# Side-chain swaps in a nanobody against ribonuclease VapC

An aspartate in a loop marked one edge of the site on the target, ribonuclease VapC from Alphaproteobacteria. In the starting model it paired with arginines from the nanobody, while the helices beside it offered a hydrophobic patch bordered by charged residues. All structures here were computed, and every verdict on binding came from calculation rather than experiment.

Target sequence: MFIDASAFCAVLLGEPERDLLLEQMISASHAYTSAIAVWETVRALSREADREIQQASMMVETLVDAIDAELVAIGMAEQRLAVEAFERFGKGRHPAALNMGDCFAYACARRLNVPLLFKGNDFSRTDIGVVG

Starting nanobody: QVQLQESGGGLVQAGGSLRLSCAASGNTSFIVKMGWYRQAPGKERELVAGITRRGRTNYADSVKGRFTISRDNAKNTVYLQMNSLKPEDTAVYYCAVETYTVKDGGSIDIYWGQGTQVTVSS

A model of the two together, with the target as the first chain:
């Protein structure tokens, strides 16, 4: 699976889906994420939970390490897929309203040919495979 | 709470083989890593081998190529296959499991087995 920032946020902010999402992350045969998803999660924690940036960064790194997630590189192949994702599903262009981070999560999941783990409605309105 | 049940220790001749197993029970959903440590008399407890749920392994230099760690996720059981045993492998071997909790921004808790004696005779 590829893990989007929205799933990390649900776990780390203690949302109702926390235990289910965490169990799915831990039980995955392969867990992937990206530097962009990590960065978005750090920013969301600092904003939503009034955490200092370094504390938020440590929280995300601890979770990523605990689930043995692999950080995948983002290069030209991922960039091209992310631009395609924005054209098809982007904010202001489609009801899925994917932002930049969503488009890169989409691109990485497609390139790896794995389902996406997320919270919310954005990705469910795309053609991406979902964990479930 | 996680409960650990170890088995497979004993006496073996140098050059021989032994297989340890450790089954975890209780609240096992958040176990993220399992492993084996050992402690010889008068020495500090040291990591022997660890394995993540995904199957990434790490080994102490002294056992690389001789010991193999594996796990059965369905049974929450970790195994240590010990080949080409040497007298210096004589120690109490401890199963360990690490769990992740979200409390206070996330932390790792470690649970220990009771230990099993491995003795390698010359």
């Amino acid at each position: 699976m590829f893990i989007d920032a929205s799933a990390f946020c649900a776990v780390l902010l203690g949302e109702p889906e926390r235990d289910l999402l965490l169990e799915q992350m831990i039980s995955a045969s392969h867990a992937y994420t990206s530097a962009i998803a990590v960065w978005e999660t750090v920013r969301a924690l600092s904003r939503e939970a009034d955490r200092e940036i370094q504390q938020a960064s440590m929280m995300v790194e601890t979770l990523v390490d605990a689930i043995d997630a692999e950080l995948v590189a983002i290069g030209m192949a991922e960039q091209r897929l992310a631009v395609e994702a924005f054209e098809r599903f982007g904010k202001g262009r489609h009801p899925a309203a994917l932002n930049m981070g969503d488009c890169f999560a989409y691109a990485c999941a497609r390139r790896l040919n794995v389902p996406l783990l997320f919270k919310g409605n954005d990705f469910s309105r795309t053609d991406i495979g979902v964990v479930g | 709470q996680v409960q650990l049940q170890e088995s497979g220790g004993g006496l073996v001749q140098a050059g021989g083989s032994l297989r340890l197993s450790c089954a975890a029970s209780g609240n096992t959903s958040f176990i993220v890593k399992m492993g084996w440590y050992r402690q010889a008399p008068g020495k500090e407890r040291e990591l022997v081998a660890g394995i993540t749920r995904r199957g990434r392994t790490n080994y102490a230099d002294s056992v690389k190529g001789r010991f193999t760690i594996s796990r059965d996720n369905a049974k929450n059981t970790v195994y240590l296959q010990m080949n080409s045993l040497k007298p210096e492998d004589t120690a109490v071997y401890y199963c360990a499991v690490e769990t992740y909790t979200v409390k206070d921004g996330g932390s790792i808790d470690i649970y220990w087995g009771q230990g099993t004696q491995v003795t390698v005779s010359s």

Residues were numbered sequentially along each chain, without an antibody scheme. The aspartate, target D68, met T52, R54 and R56 of the binder's second complementarity-determining loop, CDR2. Binder F30 and V32 in CDR1 and Y100 in CDR3 covered the patch, which included target L22, I26, L63 and A66. Each candidate was built from, and compared with, the best design so far, called the incumbent.

## CDR1 and CDR3 on the helical face

The first candidate carried Y100I, replacing a binder tyrosine that lay against target L22, T62, L63 and A66. Computed binding went down. Isoleucine kept L22 and L63 but lost T62 and A66, although binder I108 picked up T62. The shorter, branched side chain probably could not span the surface that the ring had covered.

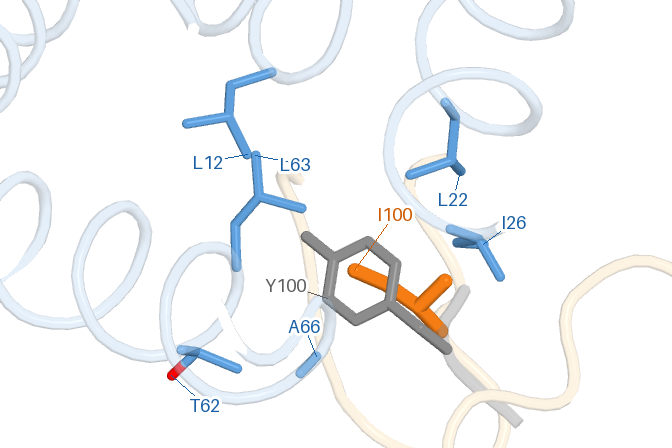
Binder swap Y100I is shown with target L22, T62, L63 and A66, the old side chain in gray, the new one in orange and target residues in blue. Each close-up shows one of several predicted models, with close polar atoms joined by dashes; some don't hold up in repeat predictions, and the text doesn't count them.

The next candidate paired F30N with D104E. Binder F30 rested on target D19, L22, E23 and I26, whereas D104 in CDR3 had no lasting contact. Predicted affinity was essentially unchanged, and the starting design remained the incumbent. Asparagine only grazed I26, and the glutamate found no steady partner. The phenyl ring may therefore have contributed less than its contacts suggested.

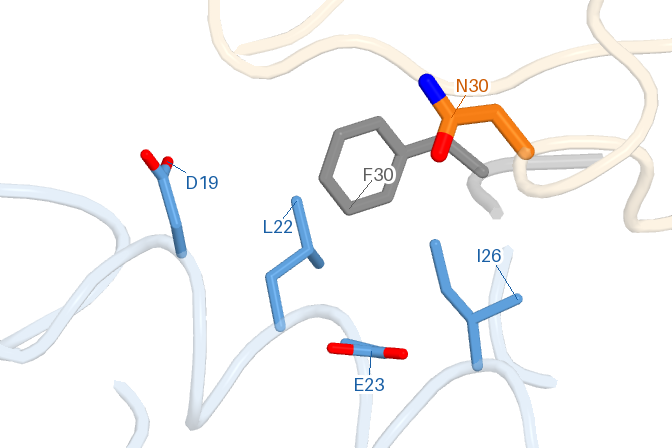
Binder swap F30N is shown beside target D19, L22, E23 and I26.

F30L, R56I and Y100H together altered both binder rings on the helical face and an arginine that formed a salt bridge with target D68. The calculation strongly disfavored this candidate. No reliable binding pose emerged, so new contacts could not be assigned. Lost charge pairing or a smaller, more polar ring at position 100 could each have contributed.

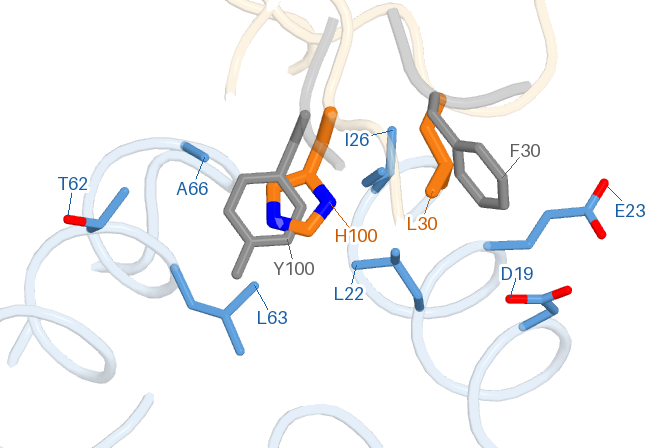
Binder swaps Y100H and F30L are overlaid on the incumbent's pose, with target D19, L22, E23, I26, T62, L63 and A66.

V32L and Y100W enlarged two binder residues that shared target A66, with the valine also touching I26 and the tyrosine L22, T62 and L63. Predicted affinity decreased sharply, and the nanobody could not be placed with confidence. Crowding around A66 was a plausible cause, although neither swap was tested alone.

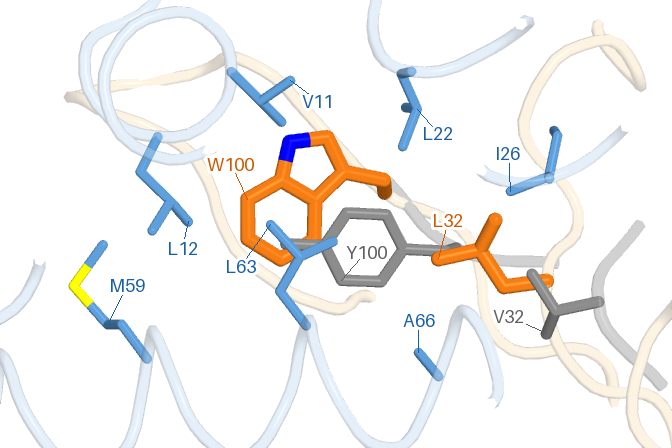
Binder swaps Y100W and V32L appear with target residues including L22, I26, L63 and A66.

Y100R alone put a flexible, charged side chain where the binder tyrosine met target L22, T62, L63 and A66. It was predicted to be severely damaging and left the pose uncertain. A positive charge probably suited this largely nonpolar surface even less than isoleucine, which had at least preserved some hydrophobic contact.

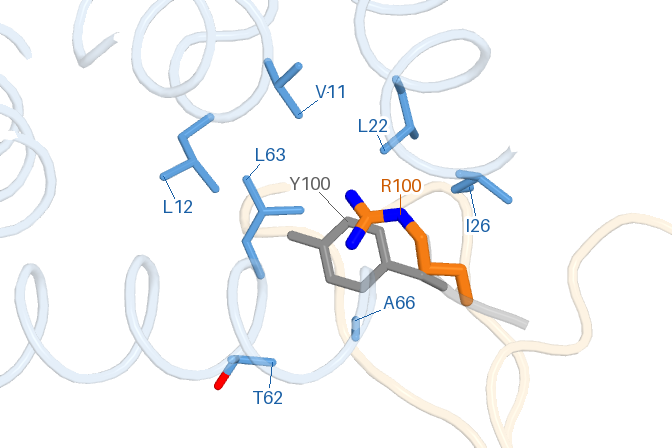
Binder swap Y100R is shown among target V11, L12, L22, I26, T62, L63 and A66.

## The CDR2 arginines and the CDR3 tip

R53F, R54L and G105L were introduced together. Binder R53 lay against target I26 and S27 and hydrogen-bonded to the I26 backbone. Binder R54 touched target S29 and H30 and held D68 through a salt bridge and a backbone hydrogen bond, while G105 in CDR3 brushed target M59. Computed binding fell steeply, with no dependable pose. The hydrophobic side chains could not supply the arginines' polar bonds, but added bulk in either loop might equally have been responsible.

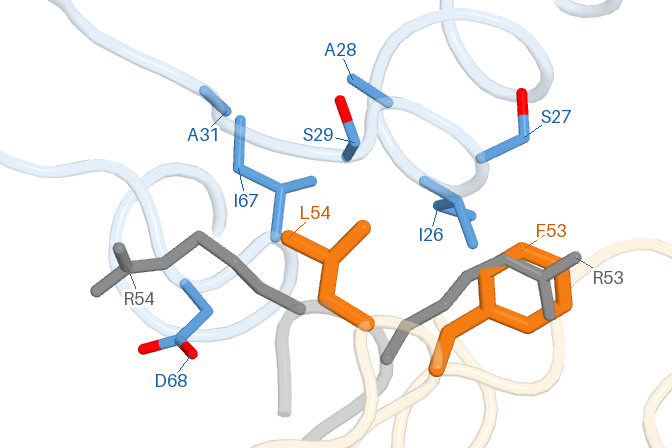
Binder swaps R54L and R53F are shown with target I26, S27, A28, S29, A31, I67 and D68.

R56M and G106M replaced a binder arginine paired with target D68 and a CDR3 glycine that skimmed target T62. This candidate was heavily disfavored by the calculation, and its position on the target was unresolved. Methionine could not form the salt bridge, and losing glycine may also have restricted the shape of CDR3.

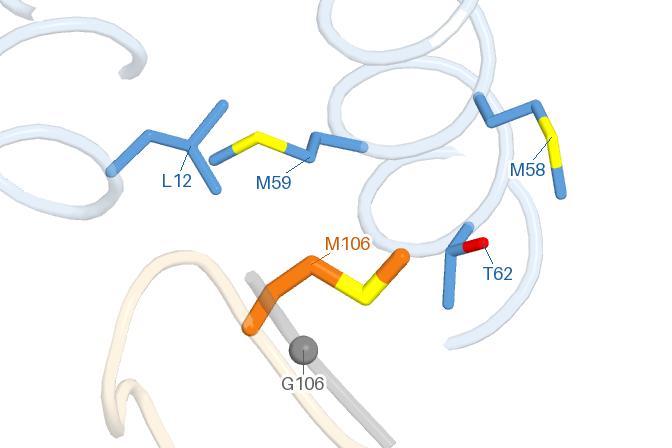
Binder swap G106M is shown near target L12, M58, M59 and T62.

V102F enlarged a CDR3 valine that contacted target V11 and R18. Predicted affinity increased, and the candidate became the incumbent. Phenylalanine kept R18 and reached L22 in place of V11. Elsewhere, binder R53 gained a salt bridge with target E23, and binder Y100 lost its contact with target T62. The ring probably extended coverage of the hydrophobic patch, although the accompanying adjustments may have shared in the gain.

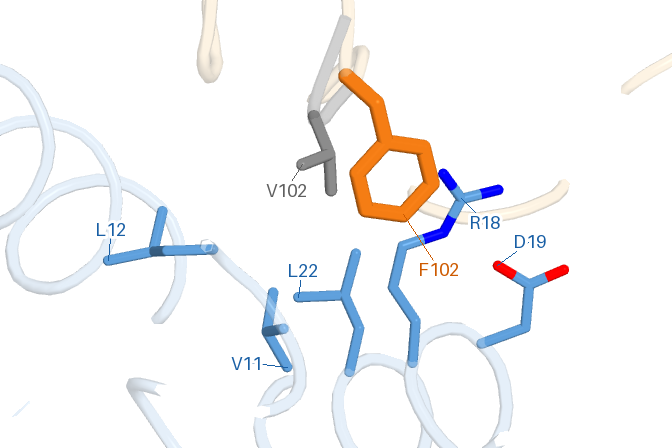
Binder swap V102F appears with target V11, L12, R18, D19 and L22.

R53F and R54V were then made with F102 in place. In this incumbent, binder R53 paired with target E23 and touched I26. Binder R54 hydrogen-bonded to the backbone of target A28, I67 and D68, lay against S29, A31 and D68, and retained its salt bridge. The swaps were predicted to be highly damaging, and no trustworthy pose remained. As before, phenylalanine at 53 beside a branched hydrophobic residue at 54 seemed ill suited to this polar edge.

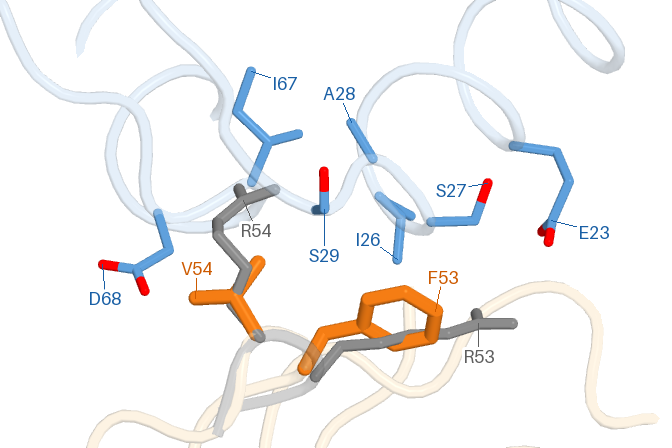
Binder swaps R54V and R53F are overlaid on the incumbent's pose, with target E23, I26, S27, A28, S29, I67 and D68.

## Around target D19, E23 and I26

Another candidate combined F30H, V32F and R56I. Binder F30 covered target D19, L22, E23 and I26, binder V32 sat against I26 and A66, and binder R56 paired with D68. Computed binding went down markedly, and the model gave no clear arrangement of the complex. Enlargement at 32 and loss of arginine at 56 had each appeared in earlier disfavored candidates, but their separate effects remained unknown.

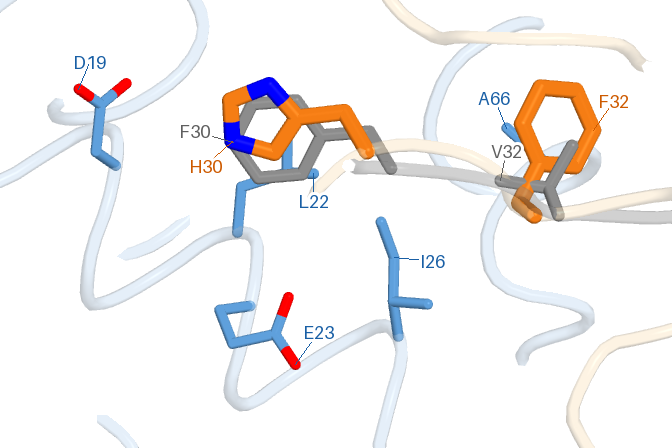
Binder swaps F30H and V32F are shown with target D19, L22, E23, I26 and A66.

F30W placed a larger ring at the binder position touching target D19, L22, E23 and I26. The swap was predicted to be tolerated, without clear benefit, and was not retained. Tryptophan contacted the same residues. Together with the earlier asparagine result, this suggested that position 30 was fairly insensitive to side-chain size.

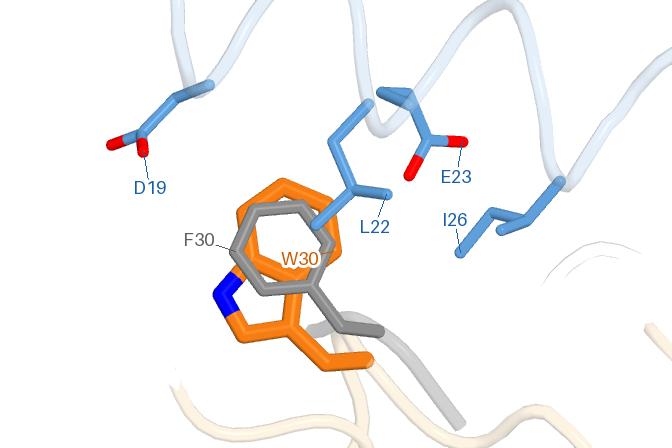
Binder swap F30W is shown against target D19, L22, E23 and I26.

S29R and R53H added an arginine to CDR1 and removed one from CDR2. Binder S29 had no persistent contact in the incumbent, while R53 paired with target E23 and touched I26. The calculation favored the pair, and both swaps joined F102 in a new incumbent. Binder R29 formed salt bridges with target D19 and E23, and binder H53 settled against I26 and S27. Position 29 appeared better placed to deliver positive charge to these acidic residues, which lay about a helical turn apart, although neither swap was isolated.

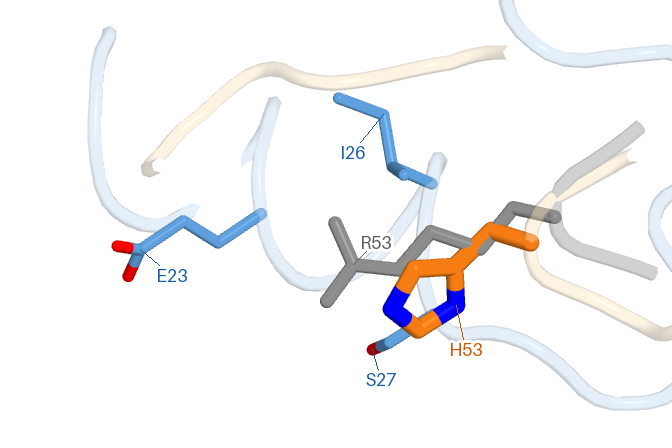
Binder swap R53H is shown beside target E23, I26 and S27.

## The periphery and the loops around target D68

I110T made a CDR3 residue with no stable target contact more polar. Computed binding stayed level, and the incumbent was kept. Threonine also made no steady contact, as expected for a position outside the interface.

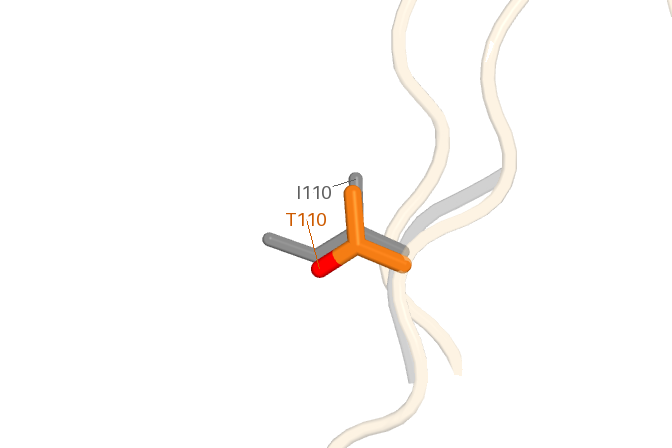
Binder swap I110T is shown with no target residue close enough to be drawn.

K33R exchanged one positive side chain for another at a CDR1 position that had no consistent partner in the incumbent. Predicted affinity hardly moved, so the swap was not carried forward. Arginine did form a salt bridge with target D65 and a hydrogen bond to its backbone. These new contacts did not explain the flat result, although exposed charge pairs often repay little more than the cost of displacing water.

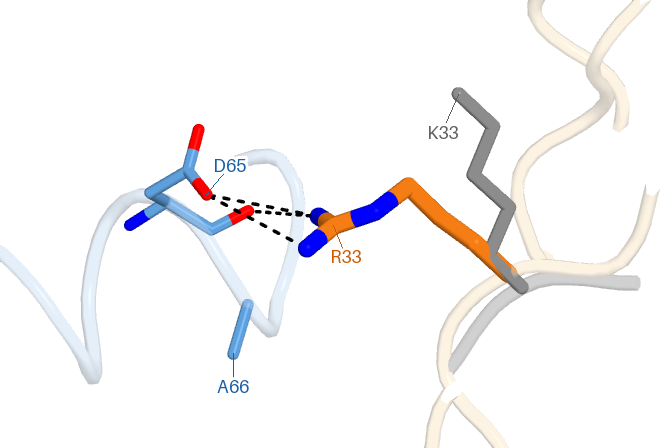
Binder swap K33R appears with target D65 and A66.

V32T, R54G and I110T came next as a set. Binder V32 touched target I26 and A66, and binder I110 had no steady partner. Binder R54 lay against target S29 and D68, hydrogen-bonded to the I67 and D68 backbone, and formed a salt bridge with D68. The set was predicted to be advantageous, and all three swaps entered the incumbent.

Binder T32 kept the valine's contacts, T110 remained unengaged, and G54 only skirted target residues I26 through S29. Binder R56 gained contact with target S29 and H30, including a hydrogen bond to H30, and gave up close packing against D68 while keeping the salt bridge. Binder R29 likewise stopped packing against target E23. Glycine may have made room for R56 or eased the CDR2 backbone, as leucine and valine at 54 would not have done. Credit could not be assigned to one swap, although I110T alone had been neutral.

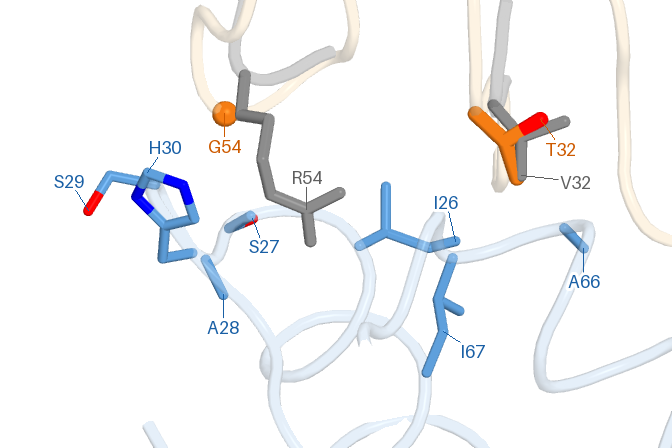
Binder swaps R54G and V32T are shown with target I26, S27, A28, S29, H30, A66 and I67.

R56L, G106R and I108L were applied to that incumbent. Binder R56 now engaged target S29, H30 and D68, while in CDR3, G106 grazed target T62 and I108 rested on T62 and A66. Predicted affinity decreased greatly. Binder L56 scarcely reached D68, R106 found no steady partner, and L108 preserved the isoleucine's contacts. Loss of the polar network around R56 was the likeliest cause, though the CDR3 swaps could not be excluded.

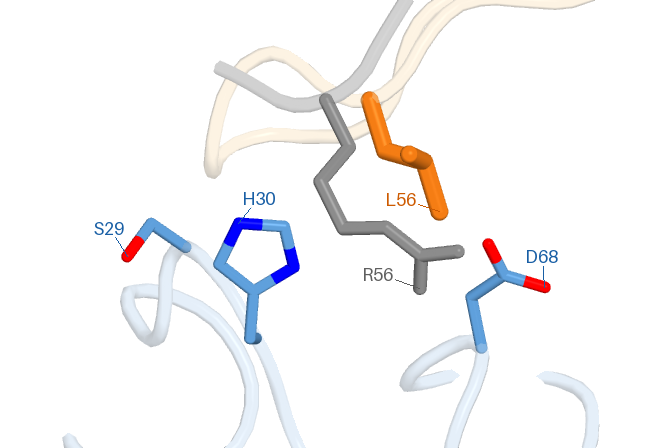
Binder swap R56L is shown with target S29, H30 and D68.

## The whole interface

The best design overall carried S29R, V32T, R53H, R54G, V102F and I110T. Its computed binding was far above that of the starting nanobody, and its interface was predicted with confidence.

Final nanobody: QVQLQESGGGLVQAGGSLRLSCAASGNTRFITKMGWYRQAPGKERELVAGITHGGRTNYADSVKGRFTISRDNAKNTVYLQMNSLKPEDTAVYYCAVETYTFKDGGSIDTYWGQGTQVTVSS

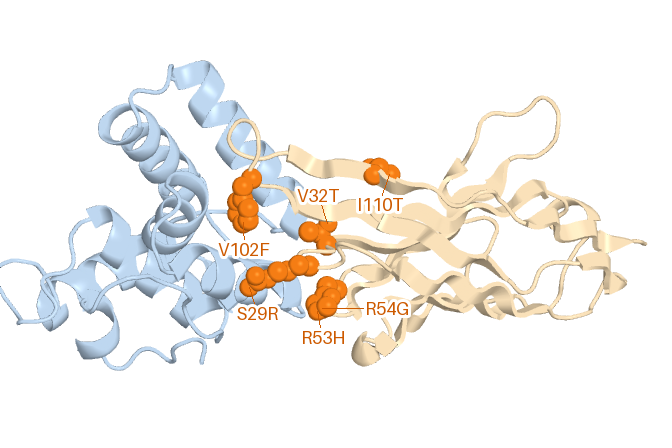
The whole final complex is shown with the target in pale blue, the binder in pale orange and the side chains that differ from the start as orange spheres.

On the helical face, the predictions favored aromatic CDR3 residues: tyrosine at 100 over target L22, L63 and A66, and phenylalanine at 102 against target R18 and L22. Binder I108 covered target T62 and A66, and a small branched residue, valine or threonine, suited binder position 32. At the acidic borders, the predictions favored arginine at binder position 29 for target D19 and E23, and at 56 for target D68 and H30, accompanied by histidine at 53 and glycine at 54. Binder positions 30, 33, 104 and 110 allowed some latitude.

The clearest change to avoid was replacing binder Y100, particularly with a positive charge. The calculation also disfavored every candidate with a hydrophobic residue at 56, a larger residue at 32, phenylalanine at 53 beside leucine or valine at 54, or a bulky replacement for G105 or G106, although those changes were only seen in combinations.